Client: The target is an archaeal ubiquitin-like domain-containing protein: MGSEFNITVIVSSSSKEVTLAVTDSNSVNSIMETLVETLHLSQKYVLTDDSNRILSGSLTCSDCGFHEGSKLLLIPDPTGGFYS

My starting antibody Fv, numbered sequentially along each chain, is: VH: EVQLQESGPSLVKPSQTLSLTCSVTGDSISTGFWSWIRKFPGNKLEYMGYIHSDGSTKYHPSLKSRISITRDTSKNQHYLQLSSVTTEDTATYYCANQLFAYWGEGTLVTVSA VL: DIVLTQSPATLSVTPGDSVSLSCRASQSIDTTLHWYQQKSHESPRLLIKYASIRQSGIPSRFSGSGSGTDFTLSINSVETEDFGMYFCQQFIKGRSTFGGGTKLEIK

Where is the site?

Consultant: It spans the target's strand residues Ile10, Ser15, Thr48, Leu73, Ile75 and Pro76, and loops including Ser12, Ser13, Asp49 to Ile54 and Pro78 to Gly80. Every structure here, and every gain, loss or tie, is computed rather than measured.

Client: What does heavy-chain Gly26Ala + Tyr50Arg with light-chain Thr31Ala + Phe91Trp do to complex formation?

Consultant: It is predicted to be disfavoured. Heavy-chain Ala26 loses the backbone hydrogen bond to target Arg53, and heavy-chain Arg50 leaves target Thr79. Light-chain Ala31 has no hydroxyl to bond with target Ser12. Light-chain Trp91 still rests on target Pro78, but light-chain Lys93 loses its backbone bond there. No single change can be blamed.

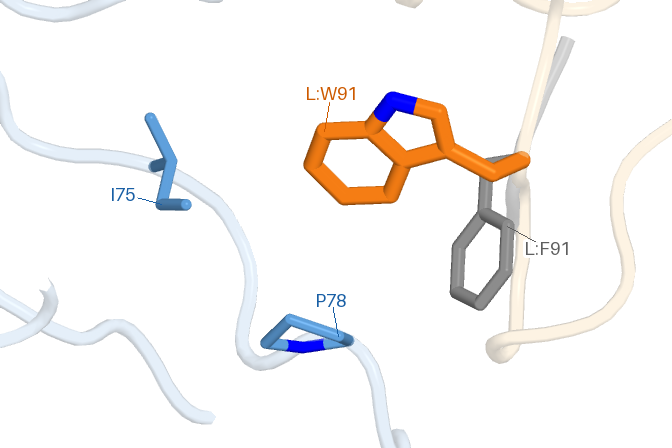
Light-chain Phe91Trp beside target Ile75 and Pro78, with the old side chain gray, the new one orange and target residues blue. Here and below, any dashes link polar atoms that lie close in one sampled model; the text follows the consensus of the predictions, so the two can differ.

Client: Say we engineer heavy-chain Gly26Ala + Leu99Pro with light-chain Lys49Met + Ile53Leu. Gain, loss or no real change?

Consultant: A large predicted loss, with no reliable model of the complex. In the current lead, heavy-chain Leu99 in CDR-H3 contacts target Thr48, Asn52, Ile54 and Ile75. Its backbone and light-chain framework Lys49 both hydrogen-bond to that Asn52. Proline has no backbone NH and methionine no amine, so both bonds could be at risk.

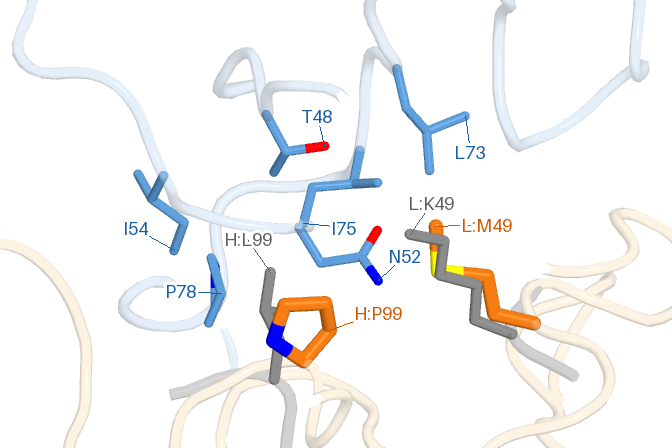
Heavy-chain Leu99Pro and light-chain Lys49Met with target Thr48, Asn52, Ile54, Leu73 and Ile75.

Client: I only have budget for improvements. Does light-chain Gly94Arg qualify?

Consultant: It doesn't; predicted binding drops sharply. This CDR-L3 glycine bonds backbone to backbone with target Pro78. Arginine bonds to target Tyr83 instead, and the bonds from heavy-chain Leu99 to target Asn52 and light-chain Thr31 to target Ser12 disappear. I infer that a bulky side chain here displaces the antibody.

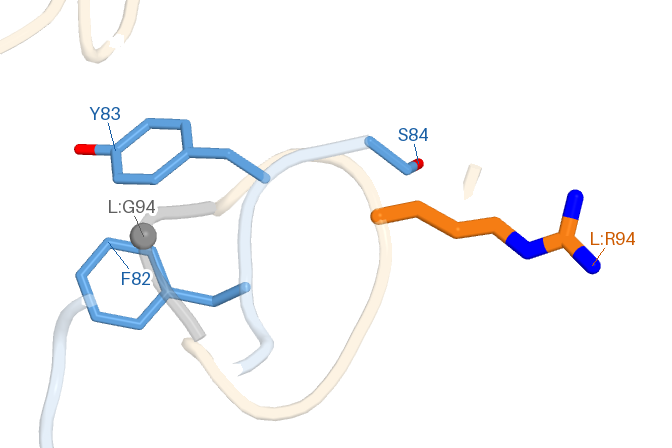
Light-chain Gly94Arg near target Phe82, Tyr83 and Ser84, with the old binder overlaid on the new pose.

Client: Would light-chain Thr31Asp compromise the hold on the target?

Consultant: Unlikely; the predicted hold stays about the same. This CDR-L1 position trades a hydrogen bond to the backbone of target Ser12 for one to that of Ser13, apparently an even exchange. The current lead remains the starting design.

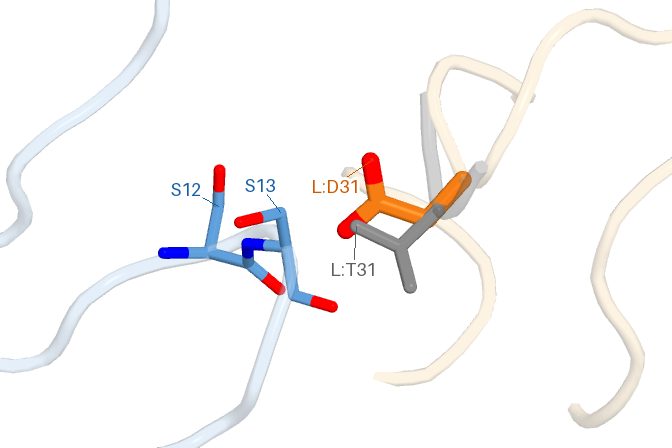
Light-chain Thr31Asp beside target Ser12 and Ser13.

Client: How does heavy-chain Tyr50His + Ala101Thr with light-chain Phe91Leu + Gly94Phe affect complex formation?

Consultant: It is predicted to be strongly disfavoured, and no trustworthy pose emerges. Three changes alter residues that meet target Pro78 and Thr79, while heavy-chain Thr101 adds bulk where alanine touches target Asn52. Crowding at light-chain 94 would fit the arginine result, but this candidate cannot isolate it.

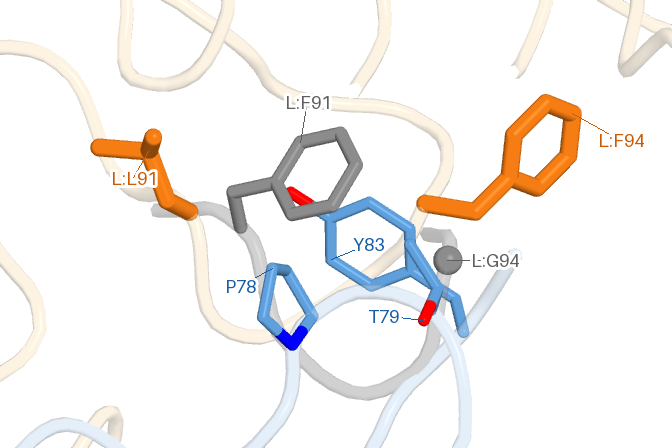
Light-chain Gly94Phe + Phe91Leu with target Pro78, Thr79 and Tyr83.

Client: Suppose we introduce light-chain Ile53Phe. Which way does binding go?

Consultant: A predicted gain. This CDR-L2 isoleucine reaches only target Leu73, whereas phenylalanine also covers Ile10 and Ser12. The broad ring probably buries more of these hydrophobic strand residues, outweighing lost contacts from heavy-chain His52 to target Thr79 and light-chain Lys49 to target Leu73. This becomes the current lead.

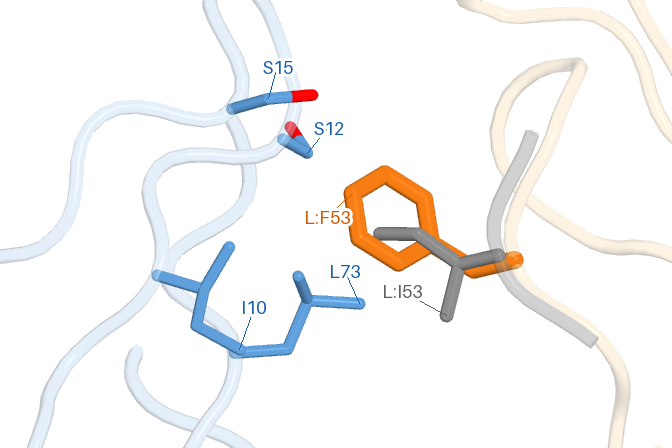
Light-chain Ile53Phe with target Ile10, Ser12, Ser15 and Leu73.

Client: Does light-chain Lys93Asn earn a place in my budget?

Consultant: It does; predicted binding goes up. Asparagine keeps the CDR-L3 backbone bond to target Pro78 and gives up lysine's contact with Gly80. Nothing new forms, so the contacts don't explain the gain. The current lead now carries light-chain Ile53Phe + Lys93Asn.

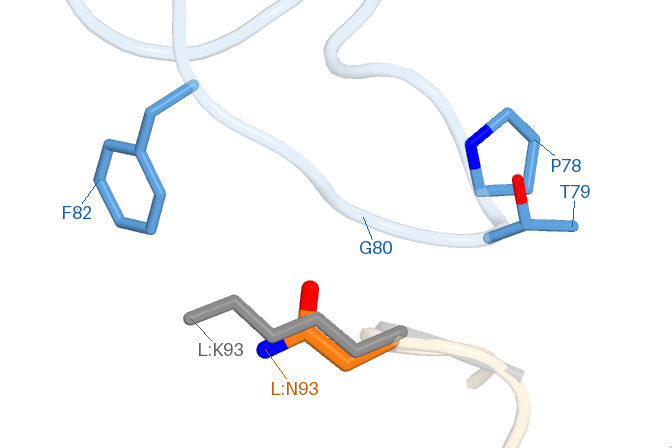
Light-chain Lys93Asn beside target Pro78, Thr79, Gly80 and Phe82.

Client: Is light-chain Tyr50Arg likely to loosen the hold?

Consultant: Yes, a weaker hold is predicted. The CDR-L2 tyrosine lies against target Ser12 and Ile75. Arginine keeps the Ile75 contact and hydrogen-bonds to Ser12, but neither it nor light-chain Phe53 packs against that serine any longer. The new bond seems a poor substitute for aromatic cover.

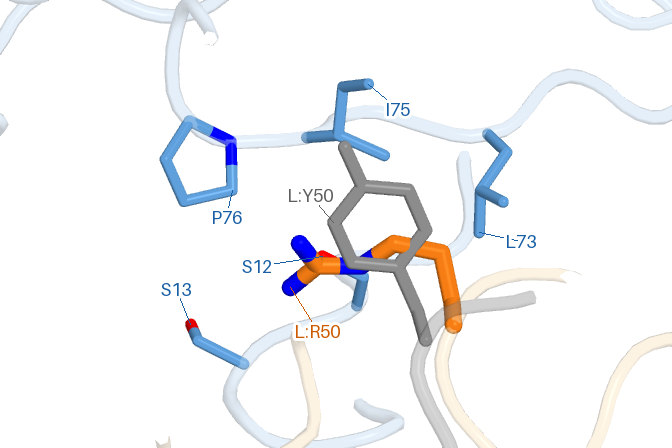
Light-chain Tyr50Arg with target Ser12, Ser13, Leu73, Ile75 and Pro76.

Client: What do you predict for complex formation with heavy-chain Tyr50Arg alone?

Consultant: It is predicted to be disfavoured. This CDR-H2 tyrosine rests on target Thr79. Arginine finds no lasting partner, and heavy-chain Phe33 loses its contact with that threonine too. The ring probably offers a packing surface that a flexible, charged chain cannot.

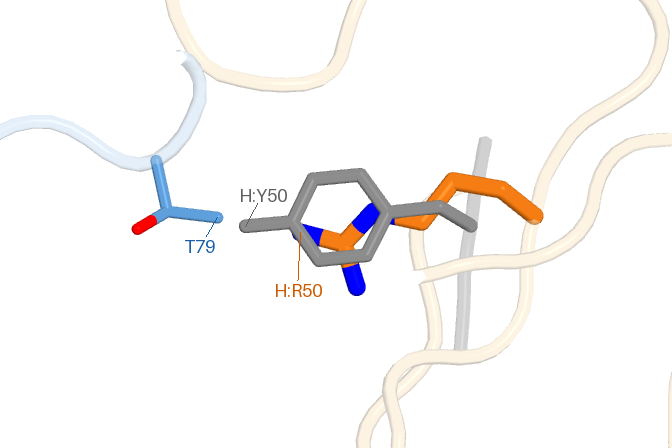
Heavy-chain Tyr50Arg beside target Thr79.

Client: Say we put in light-chain Gln55Asp. Gain, loss or neither?

Consultant: No real change is predicted. The CDR-L2 glutamine only grazes target Asp50 to Asn52. Aspartate hydrogen-bonds to that Asn52, and heavy-chain Ala101 packs against it, but heavy-chain Leu99's backbone bond and light-chain Lys49's packing there are lost. These seem to cancel, and the current lead stands.

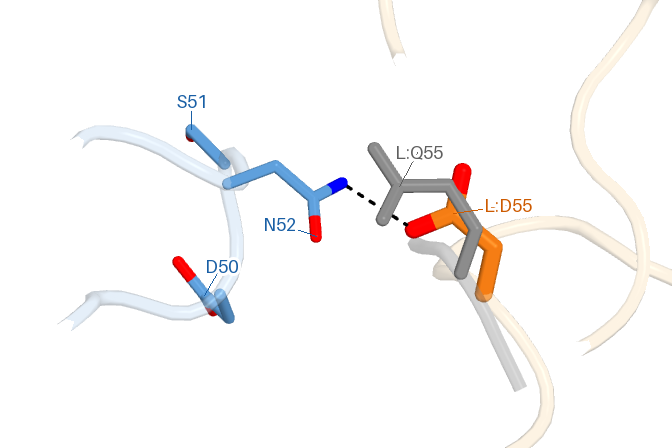
Light-chain Gln55Asp with target Asp50, Ser51 and Asn52.

Client: Would heavy-chain Asp27Arg + Gln98Ile + Leu99Ile with light-chain Asn93His qualify for funding?

Consultant: It wouldn't; predicted binding falls steeply. Heavy-chain Arg27 gains a bond to target Ser51's backbone, and light-chain His93 touches target Gly80. However, heavy-chain Ile98 shifts from target Ile54 to Pro78, and heavy-chain Ile99 keeps only target Asn52, losing Thr48, Ile54 and Ile75. Isoleucine branches closer to the backbone than leucine and may fit poorly, though the other changes could contribute.

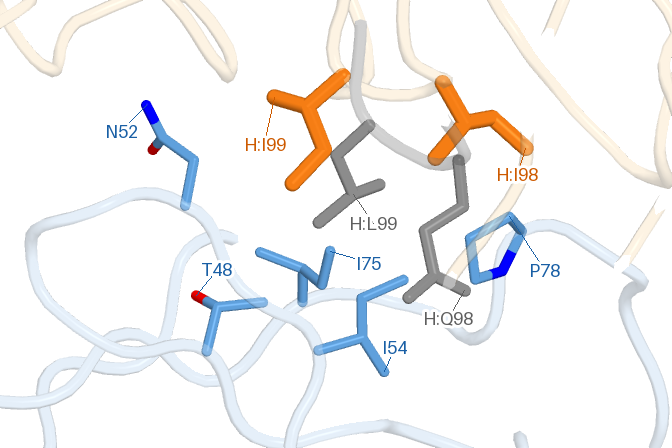
Heavy-chain Leu99Ile + Gln98Ile with target Thr48, Asn52, Ile54, Ile75 and Pro78.

Client: Would light-chain Phe53Tyr compromise the hold?

Consultant: Unlikely; it is expected to stay much the same. The ring still covers target Ile10 and Leu73, exchanging packing on Ser12 for a hydrogen bond to Ser15. The ring appears to matter more than the hydroxyl. The current lead keeps phenylalanine.

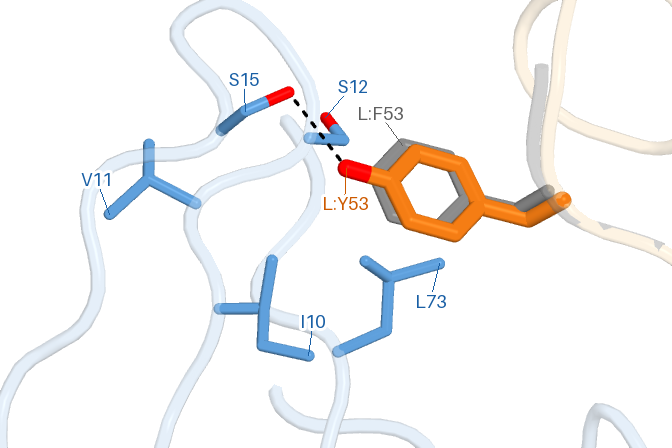
Light-chain Phe53Tyr with target Ile10, Ser12, Ser15 and Leu73.

Client: How does complex formation respond to light-chain Asp30Ser + Thr32Asn + Gln55Asp + Ile92Gln?

Consultant: It is predicted to be favoured, making this the current lead. Light-chain Asp55 bonds to target Asn52 with the same trade-offs as before. Light-chain Ser30 and Asn32, at previously idle positions, just brush target Ser13 and Pro76 respectively, and light-chain Gln92 stays marginal at target Pro78. Since the aspartate alone is neutral, the gain seems to need some of the others, but the contacts don't show why.

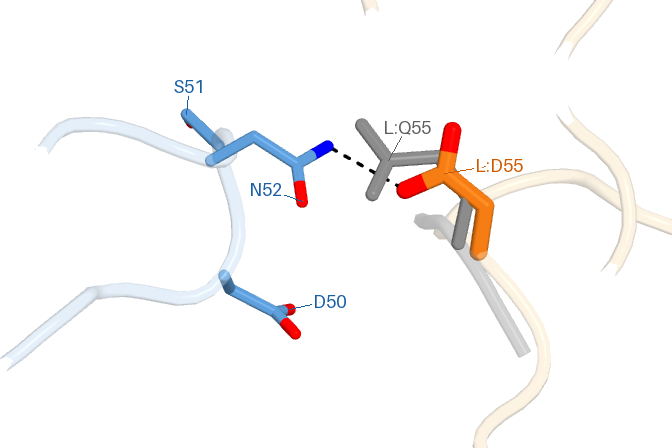
Light-chain Gln55Asp, one of this candidate's changes, with target Asp50, Ser51 and Asn52.

Client: Say we engineer heavy-chain Phe33Leu. Gain, loss or no real change?

Consultant: No real change in predicted binding. Leucine in CDR-H1 still meets target Pro78 and Thr79, although heavy-chain Leu99 slips off target Ile54. A smaller hydrophobe seems sufficient here, but the current lead is unchanged.

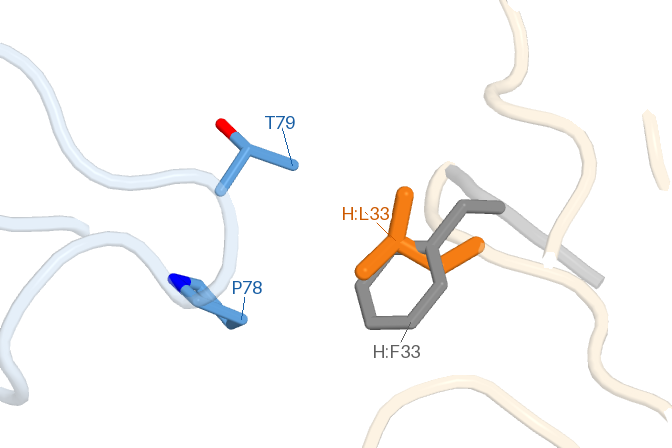
Heavy-chain Phe33Leu beside target Pro78 and Thr79.

Client: Is heavy-chain Leu99Val with light-chain Thr31Ser + Ser56Glu + Phe91Asn worth the budget?

Consultant: No; predicted binding is far weaker. Heavy-chain Val99, like isoleucine, retains only target Asn52. Light-chain Ser31 loses the bond to target Ser12, light-chain Asn91 hardly reaches target Pro78, and light-chain Glu56 brings negative charge near target Asp50. Any of these could hurt, and new contacts between heavy-chain Tyr102 and target Ser51 don't compensate.

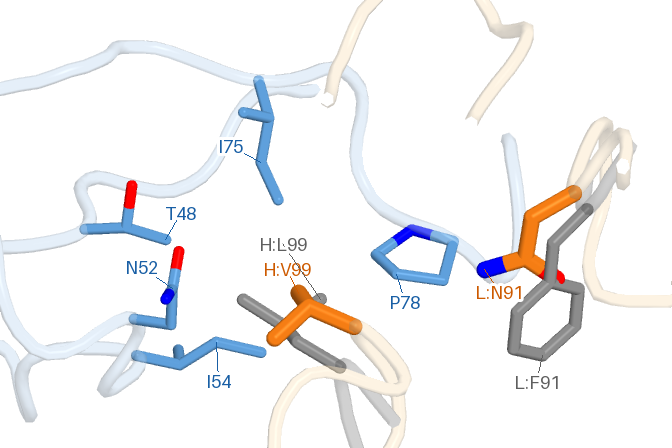
Heavy-chain Leu99Val and light-chain Phe91Asn with target Thr48, Asn52, Ile54, Ile75 and Pro78.

Client: Which design is best overall?

Consultant: The one with light-chain Asp30Ser + Thr32Asn + Ile53Phe + Gln55Asp + Ile92Gln + Lys93Asn and the original heavy chain. Its interface is confidently modelled, and it is predicted to bind far better than the starting design.

Its sequence is: VH: EVQLQESGPSLVKPSQTLSLTCSVTGDSISTGFWSWIRKFPGNKLEYMGYIHSDGSTKYHPSLKSRISITRDTSKNQHYLQLSSVTTEDTATYYCANQLFAYWGEGTLVTVSA VL: DIVLTQSPATLSVTPGDSVSLSCRASQSISTNLHWYQQKSHESPRLLIKYASFRDSGIPSRFSGSGSGTDFTLSINSVETEDFGMYFCQQFQNGRSTFGGGTKLEIK

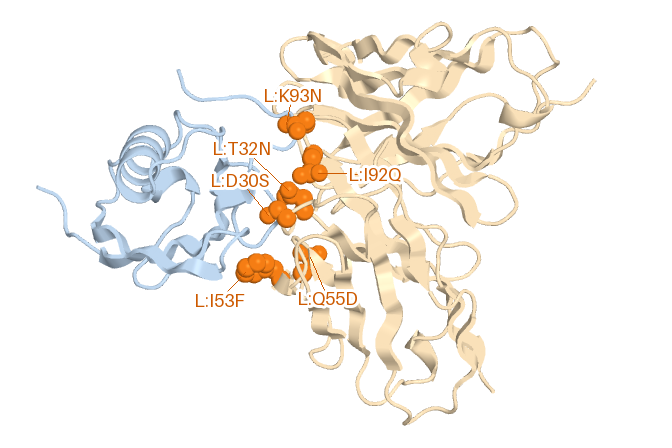
The whole final complex, with the target pale blue, the binder pale orange and side chains that differ from the start as orange spheres.

Client: So what does this target want from a binder?

Consultant: The predictions favour hydrophobic cover on its strands: phenylalanine or tyrosine at light-chain 53 over target Ile10 and Leu73, tyrosine at light-chain 50 over target Ile75, and leucine at heavy-chain 99 reaching target Thr48, Ile54 and Ile75. Every candidate replacing that leucine fares much worse, though each carries other changes.

Around target Pro78 and Thr79, they favour tyrosine at heavy-chain 50, phenylalanine or leucine at heavy-chain 33, and backbone bonds from light-chain Asn93 and Gly94, with light-chain Phe91 retained alongside. Polar partners complete the site: threonine or aspartate at light-chain 31 for the target's serine loop, and light-chain Lys49 and Asp55 for target Asn52.

They argue against bulk at light-chain 94, arginine at position 50 of either chain and, less certainly, negative charge near target Asp50. A new hydrogen bond that displaces existing contacts brings no predicted gain on its own here.